Client: An exposed phenylalanine sits in a loop of my target, bacterial polyribonucleotide nucleotidyltransferase, right beside an aspartate. The target sequence is: MIEIQDDGSVTISCVSNEGAQAAKAKIEAITAEVEVGKVYDGTVVRLLDFGAIVNIMPGRDGLLHVSQIANERVNNVADYVKEGQAVRVKVLETDERGKIRLSMKALLEQQNAG

My starting antibody Fv, numbered sequentially along each chain, is: VH: QVQLQESGPGLVKPSETLSLTCTVSGGSISSGSKWWGWIRQPPGKGLEWIGSILVGGSTDYNPSLKSRVTISVDTSKNQFSLKMNSMTAADTAVYYCARKASLEDLGGGGSVAGAFGYWGQGTLVTVSS VL: QSALTQPPSVSGAPGQRVAISCTGSSANISKYGDVHWYQQLPRTAPKLLIYGDSNRPSGVPDRFSGSQSGTSASLVITGLQPEDEADYFCQSVDLREAAKVFGTGTKVTVL

Backbone model:
């Protein structure tokens, strides 16, 4: 059971240790902040002619620009990613409104170096 | 070579809905993964992207217009269309249909992300009582 | 929708060089995006002139060149010809709004 107090604190109460751990993980996922430079497992939500919208956390979508999809020139976004596809992306930037810029290319450069 | 031609009324009354159609010739609207778009230009002013559609896939709209715009495709007629509700005098403009640029048509090299390579002639829509 | 800022007009004599700036922000002109340029001759539709910051489509004379630096882009016309008299628009993607945006437009006058 998850309760939010009037002062903004969160109380977790469960009859079992496994229930308490699952509830704690859910709270942490909801309250987590997006970190620049961190890699996320995301899901492609929508294609654009200049990129894709990718969900990286509950309620957090970022823009994957076409220049950030691959180490080669991408003519058509749909040739590389599809709606609903799981992708790994690195956060390049966030702005003051919480908009998130993503890269798949940054991870490919890590692979080539390693 | 792909050609695009806008059609629809030149005069719309305030608060009414604009309906425009873009007829594509010299190629199939369904061929390849091509984006088709609408752009407008008020007389003597700049260009504003309205929205774009991928046949069989996503539709994407300018956030400032999204609440009153619908773009659709009729593949059997090789056409795509624009509907814009609640027209006002500020919506008076030349309306263009267009297709996303493709590297194979441009000679290769560089990024075409978000660019329009083929444009219709444009059609003037005046909003007046 | 935010617009990219361009000078309203520039002019030059035949054979001269003119430059058109396109000024944006980190949201719409950055190292992660591209700037395109369109030429619009009087009473005609825009025509793609430069794509991906600096690339010319087939048939565009090499006197047209583009570049991008920081939050700005530039179109340069060298050897200005009378037929270059037109309106010029830059275009990019606003990465914050996920929207295509055009510049305010520049009229080039050949003196």
């Amino acid at each position: 059971m998850i309760e939010i107090q009037d002062d903004g604190s969160v109380t977790i109460s469960c009859v079992s240790n496994e229930g308490a751990q699952a509830a704690k993980a859910k709270i942490e996922a909801i309250t987590a902040e997006v970190e620049v430079g961190k890699v996320y497992d995301g899901t492609v939500v929508r294609l654009l002619d200049f990129g894709a919208i990718v969900n990286i956390m509950p309620g957090r979508d970022g823009l994957l620009h076409v220049s950030q999809i691959a180490n080669e020139r991408v003519n058509n976004v749909a040739d590389y990613v599809k709606e609903g596809q799981a992708v790994r992306v690195k956060v390049l930037e966030t702005d003051e409104r919480g908009k998130i810029r993503l890269s798949m290319k940054a991870l490919l450069e890590q692979q080539n170096a390693g | 070579q792909v050609q695009l031609q806008e059609s629809g009324p030149g005069l719309v009354k305030p608060s009414e809905t604009l309906s425009l159609t873009c007829t594509v010739s010299g190629g199939s609207i369904s061929s390849g993964s091509k984006w088709w778009g609408w752009i407008r230009q008020p007389p003597g002013k700049g260009l504003e992207w309205i929205g774009s559609i991928l046949v069989g896939g996503s539709t994407d709209y300018n956030p400032s217009l999204k609440s009153r715009v619908t773009i659709s495709v009729d593949t059997s007629k090789n056409q795509f269309s624009l509907k814009m509700n609640s027209m006002t005098a500020a919506d008076t403009a030349v309306y263009y249909c267009a297709r996303k640029a493709s590297l194979e048509d441009l000679g290769g090299g560089g990024s075409v992300a978000g660019a329009f390579g083929y444009w219709g002639q444009g059609t003037l829509v005046t909003v007046s009582s | 929708q935010s617009a990219l800022t361009q000078p309203p007009s520039v002019s030059g004599a035949p054979g001269q060089r003119v430059a058109i700036s396109c000024t944006g922000s980190s949201a719409n002109i950055s190292k992660y995006g591209d700037v395109h340029w369109y030429q619009q001759l009087p009473r005609t539709a825009p025509k793609l002139l430069i794509y991906g910051d600096s690339n010319r489509p087939s048939g565009v004379p090499d006197r047209f060149s583009g570049s991008q630096s920081g939050t700005s882009a530039s179109l340069v016309i060298t050897g200005l010809q009378p037929e270059d008299e037109a309106d010029y628009f830059c275009q990019s993607v606003d990465l914050r709004e996920a929207a295509k945006v055009f510049g305010t437009g520049t009229k080039v006058t050949v003196l």

Consultant: That is target Phe50, next to Asp49. All structures and effects here come from computation, not experiment. Each variant is compared with the parent, the best design so far.

Client: What about VH p.Trp35Phe, p.Ser58Val and p.Gly109Ile with VL p.Arg96Lys?

Consultant: VH Trp35 rests on target Leu47, Leu48 and Asp49, Ser58 hydrogen-bonds to Glu83, and Gly109 grazes Arg73. VL Arg96 forms salt bridges with target Asp95 and Glu96. The modelled interaction gets weaker. The bridges and hydrogen bond disappear, a plausible cost, and VH Phe35 misses Leu47.

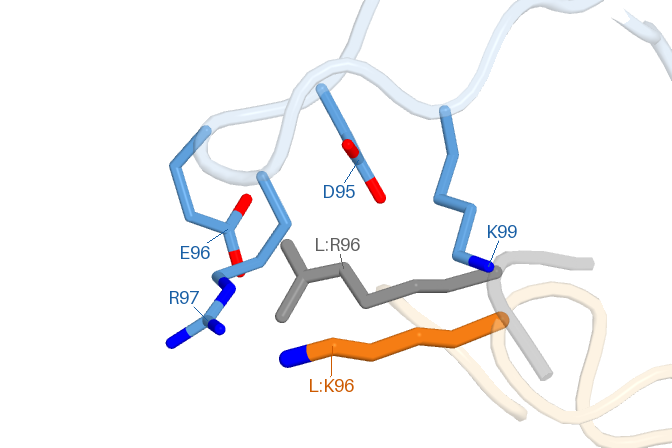
VL p.Arg96Lys near target Asp95, Glu96, Arg97 and Lys99, with the old side chain gray, the new orange and the target blue. The close-ups each come from a single predicted structure, whose polar contacts are dashed; the discussion ignores those that don't recur across predictions.

Client: And VH p.Ser58Val, p.Gly109Met, p.Val112Leu and p.Gly114Leu?

Consultant: Besides the Ser58 and Gly109 contacts, VH Val112 brushes target Asn75, and Gly114 skims Asp49 and Phe50. The predicted effect is strongly negative. No reliable binding mode emerges, so crowding by the enlarged CDR-H3 is only a guess.

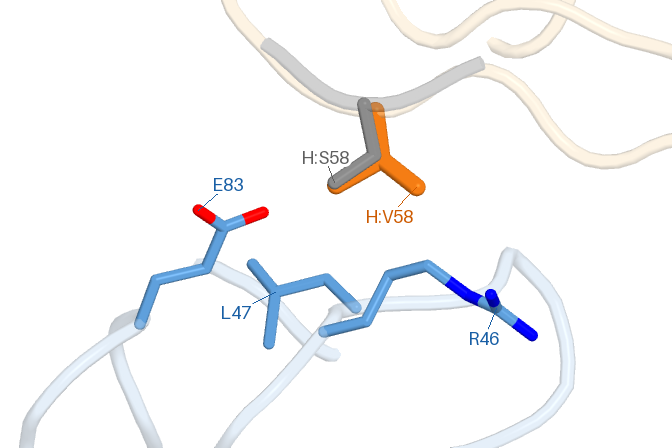
VH p.Ser58Val overlaid on the parent's pose, near target Arg46, Leu47 and Glu83.

Client: What of VH p.Ser33Phe, p.Ser58Thr and p.Gly114Arg with VL p.Ala99Ile?

Consultant: VH Ser58 bonds to target Glu83, while Ser33 lightly touches Asn76 and Ala78. VH Gly114 and VL Ala99 border target Phe50. This is predicted to impair binding severely, leaving the placement uncertain. Threonine keeps a hydroxyl, but the added bulk may not fit.

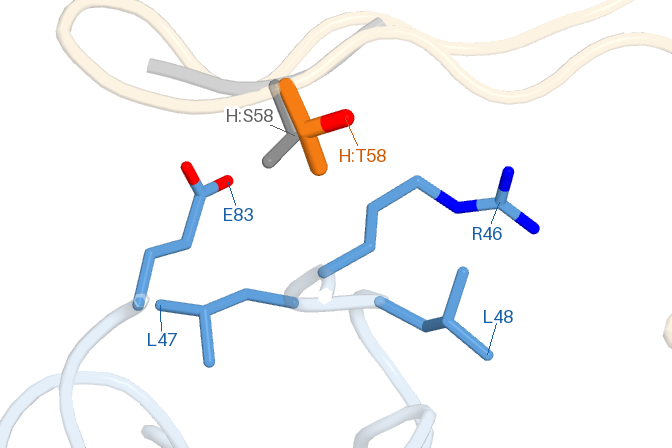
VH p.Ser58Thr superimposed on the parent's pose, beside target Leu47 and Glu83.

Client: Suppose I combine VH p.Leu103Phe and p.Gly114Lys with VL p.Arg96Lys and p.Glu97Lys?

Consultant: VH Leu103 lies against target Arg73 and Asn75, and Gly114 by Asp49. VL Arg96 pairs with the target's acids, and VL Glu97 with target Arg97. The set is predicted to be very damaging, with no dependable docking. Reversing VL Glu97's charge could turn attraction into repulsion.

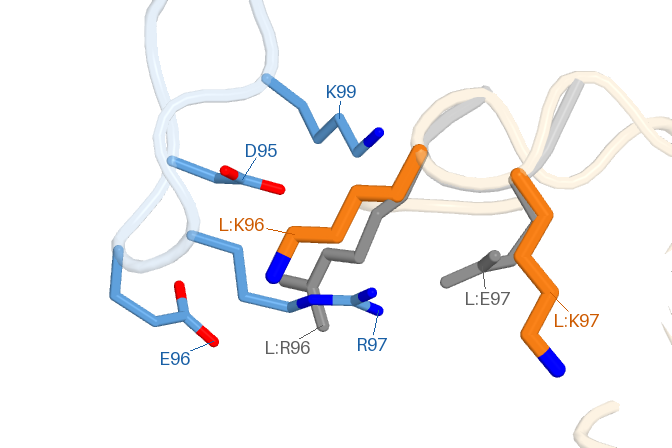
VL p.Arg96Lys and p.Glu97Lys placed on the parent's pose, near target Asp95, Glu96 and Arg97.

Client: How about VH p.Thr59Glu, p.Asp60Met and p.Gly114Arg with VL p.Lys100Arg?

Consultant: In CDR-H2, Thr59 grazes target Arg46 and Asp60 forms a salt bridge with it. VL Lys100 bridges to target Asp49, which VH Gly114 also borders. The modelled interaction gets far weaker. The geometry is unresolved, though two arginines might overfill that space.

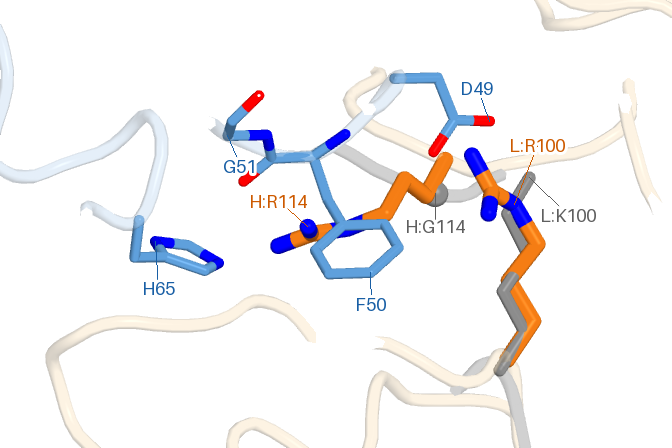
VH p.Gly114Arg and VL p.Lys100Arg overlaid on the parent's pose, around target Asp49 and Phe50.

Client: And VH p.Trp35Val, p.Leu103Ser and p.Gly110Trp with VL p.Arg96Asp?

Consultant: VH Trp35 covers the target's Leu47 to Asp49 stretch, Leu103 meets Arg73 and Asn75, and Gly110 brushes Arg73. VL Arg96 faces target Asp95 and Glu96. These mutations are predicted to destabilize the complex greatly. No trustworthy arrangement appears; lost packing and an acid facing acids are both suspects.

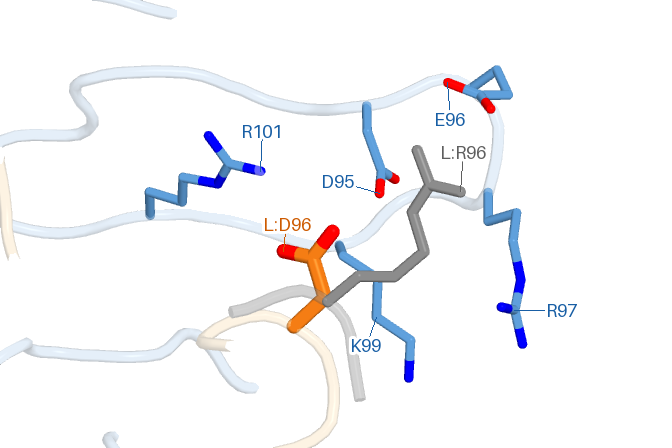
VL p.Arg96Asp set on the parent's pose, near target Asp95, Glu96 and Arg97.

Client: What happens with VH p.Trp35Phe and p.Val112Thr?

Consultant: VH Trp35 has that same patch, and Val112 only skims target Asn75. The pair is predicted to improve binding and becomes the parent. VH Phe35 keeps the patch, Thr112 stays marginal, and the CDR-H1 backbone gains hydrogen bonds to target Asn76. Perhaps the smaller ring lets the loop settle closer, but neither mutation is isolated.

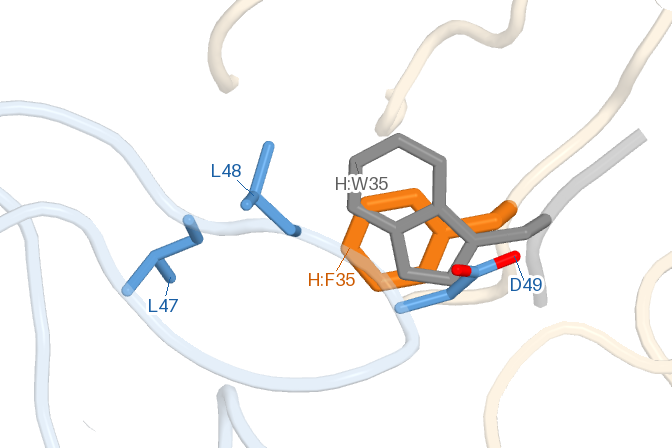
VH p.Trp35Phe against target Leu47, Leu48 and Asp49.

Client: On that parent, what about VH p.Gly110Glu with VL p.Arg96Leu?

Consultant: VH Gly110 grazes target Arg73, and VL Arg96 bridges to target Asp95. The predicted effect is negative. VH Glu110 finds no salt bridge, while VL Leu96 contacts target Lys99 instead, probably a poor exchange for a charge pair.

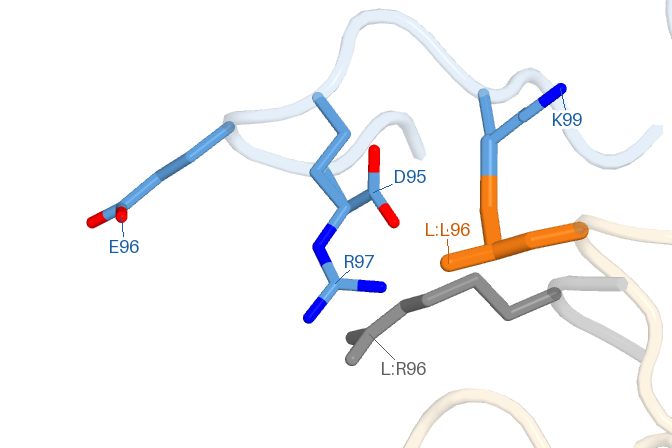
VL p.Arg96Leu among target Asp95, Glu96, Arg97 and Lys99.

Client: And VH p.Leu103His, p.Gly110Asp and p.Gly114Arg with VL p.Lys100Arg?

Consultant: VH Leu103 contacts target Asn75, partly through its backbone, and Gly110 lies near Arg73. VH Gly114 adjoins the bridge from VL Lys100 to target Asp49. Binding is predicted to be badly impaired, with no credible pose. Every replacement of VH Gly114 so far accompanies such a collapse, suggesting little room there, though other mutations always come along.

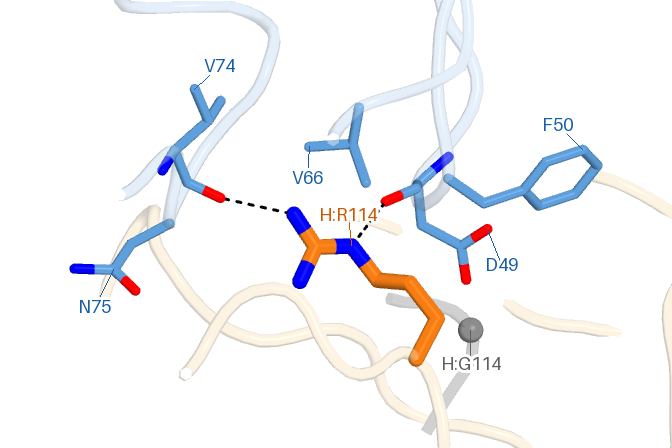
VH p.Gly114Arg superimposed on the parent's pose, near target Asp49, Phe50 and Asn75.

Client: What about VH p.Thr59Ala and p.Asp60Ser with VL p.Tyr32Asp and p.Gly33Asp?

Consultant: VH Thr59 brushes target Arg46, and Asp60 pairs with it. In CDR-L1, Tyr32 leans on target His65 and Gln68, while Gly33 has no stable partner. The combination is predicted to be advantageous and is carried forward. VL Asp32 gains a salt bridge to target Arg101 and backbone hydrogen bonds to His65 and Ser67, and VH Thr112 now bonds to Asn75. These gains apparently outweigh the lost Arg46 bridge.

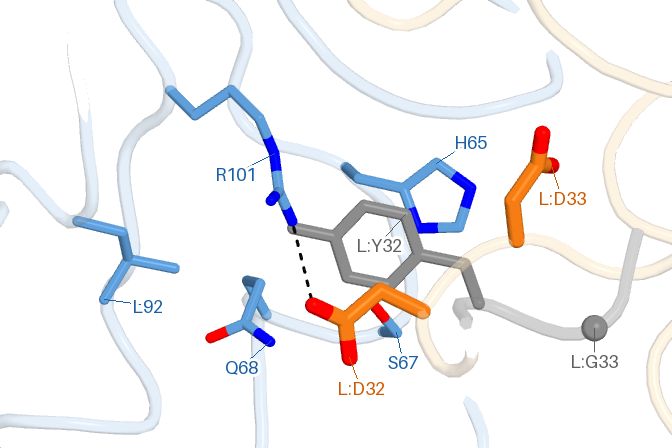
VL p.Tyr32Asp and p.Gly33Asp near target His65, Ser67 and Arg101.

Client: How do VH p.Gly57Ala with VL p.Asp33Tyr and p.Asp34Pro fare?

Consultant: VH Gly57 skims target Glu83, VL Asp33 just reaches His65, and VL Asp34 has no lasting contact. The modelled interaction gets stronger, making this the parent. VL Tyr33 lays its ring on target His65 and hydrogen-bonds to Arg101, and VH Gly114 gains a backbone bond with Asp49. Tyrosine's reach is a likely contributor, and proline may stiffen the loop, but their shares are unknown.

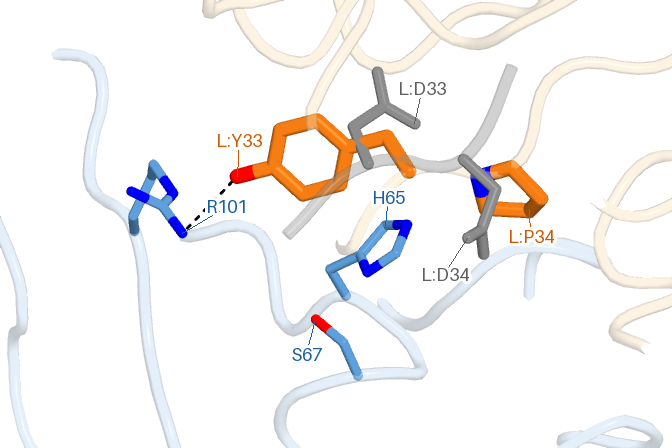
VL p.Asp33Tyr and p.Asp34Pro with target His65, Ser67 and Arg101.

Client: And VH p.Phe35Tyr and p.Thr112Ala with VL p.Tyr33Thr?

Consultant: VH Phe35 covers target Leu47 to Asp49, Thr112 bonds to Asn75, and VL Tyr33 engages His65 and Arg101. The predicted effect is heavily negative. VH Tyr35 bonds to the target's Leu48 backbone but leaves Leu47, VH Ala112 releases Asn75, and VL Thr33 hardly reaches His65. Loosening several anchors together probably explains it.

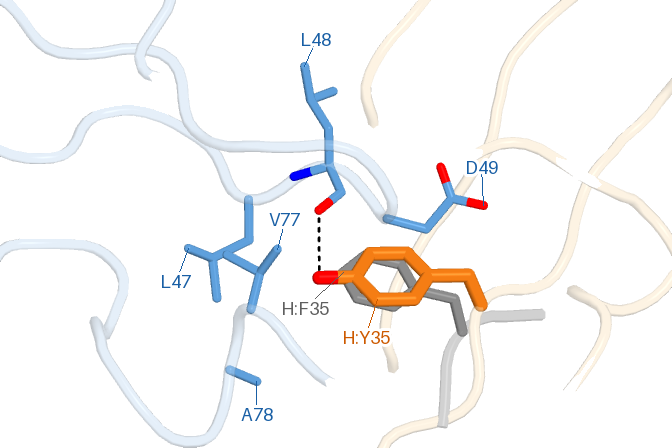
VH p.Phe35Tyr beside target Leu47, Leu48 and Asp49.

Client: What of VH p.Phe35Leu and p.Ser111Asn?

Consultant: VH Phe35 sits on its usual patch, and Ser111 lightly touches target Arg73 and Asn75. They are predicted to destabilize the complex sharply, and no convincing pose remains. Leucine may not substitute for a flat ring, although the asparagine could also be responsible.

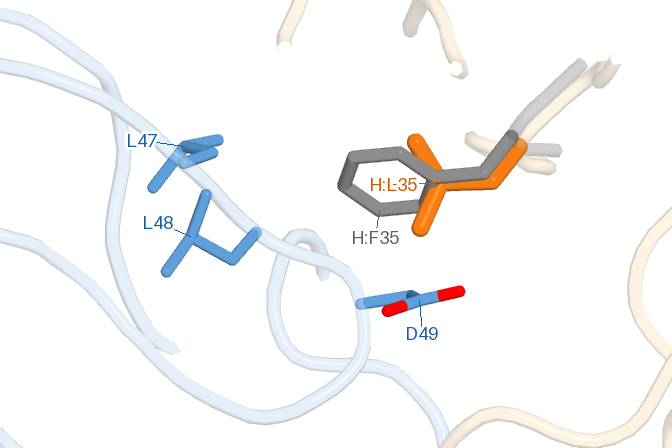
VH p.Phe35Leu overlaid on the parent's pose, by target Leu47, Leu48 and Asp49.

Client: And VH p.Phe35Tyr with VL p.Glu97Asp and p.Ala98Ile?

Consultant: VH Phe35 packs as before, VL Glu97 bridges to target Arg97, and VL Ala98 grazes Leu48, Phe50 and Ile53. This is predicted to be highly damaging. VL Asp97 keeps the bridge and Ile98 packs against target Phe50 and Ile53. However, VH Tyr35 again trades Leu47 for a bond to Leu48, and VH Gly114 again loses its Asp49 bond, hinting that the hydroxyl displaces the interface.

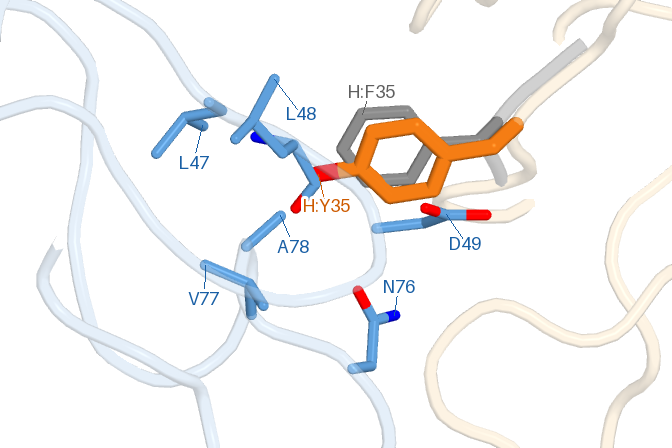
VH p.Phe35Tyr near target Leu47, Leu48, Asp49 and Ala78.

Client: Which design comes out best?

Consultant: The current parent, with a confident model and far stronger predicted binding than the start. It carries VH p.Trp35Phe, p.Gly57Ala, p.Thr59Ala, p.Asp60Ser and p.Val112Thr, plus VL p.Tyr32Asp, p.Gly33Tyr and p.Asp34Pro: VH: QVQLQESGPGLVKPSETLSLTCTVSGGSISSGSKFWGWIRQPPGKGLEWIGSILVGASASYNPSLKSRVTISVDTSKNQFSLKMNSMTAADTAVYYCARKASLEDLGGGGSTAGAFGYWGQGTLVTVSS VL: QSALTQPPSVSGAPGQRVAISCTGSSANISKDYPVHWYQQLPRTAPKLLIYGDSNRPSGVPDRFSGSQSGTSASLVITGLQPEDEADYFCQSVDLREAAKVFGTGTKVTVL

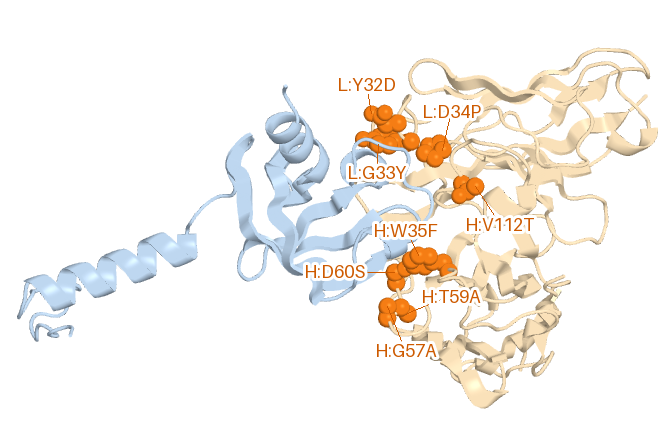
The final complex, target pale blue and binder pale orange, with side chains differing from the start as orange spheres.

Client: So what does this target want?

Consultant: The predictions favor phenylalanine at VH 35 over target Leu47 to Asp49, and tyrosine at VL 33 against His65 and Arg101. Nonpolar VL Val93 and Leu95 cover target Phe50 and Leu63, respectively. Small hydroxyl side chains, VH Ser58 and Thr112, suit target Glu83 and Asn75. Charges should complement: VL Lys100 with target Asp49, VL Arg96 with Asp95, and VL Glu97 with Arg97. The Arg46 bridge looks dispensable.

Although mutations always come in groups, the predictions argue against enlarging VH Gly109, Gly110 or Gly114, whose backbones bond to the target, against replacing VL Arg96, and against tyrosine or aliphatic residues at VH 35.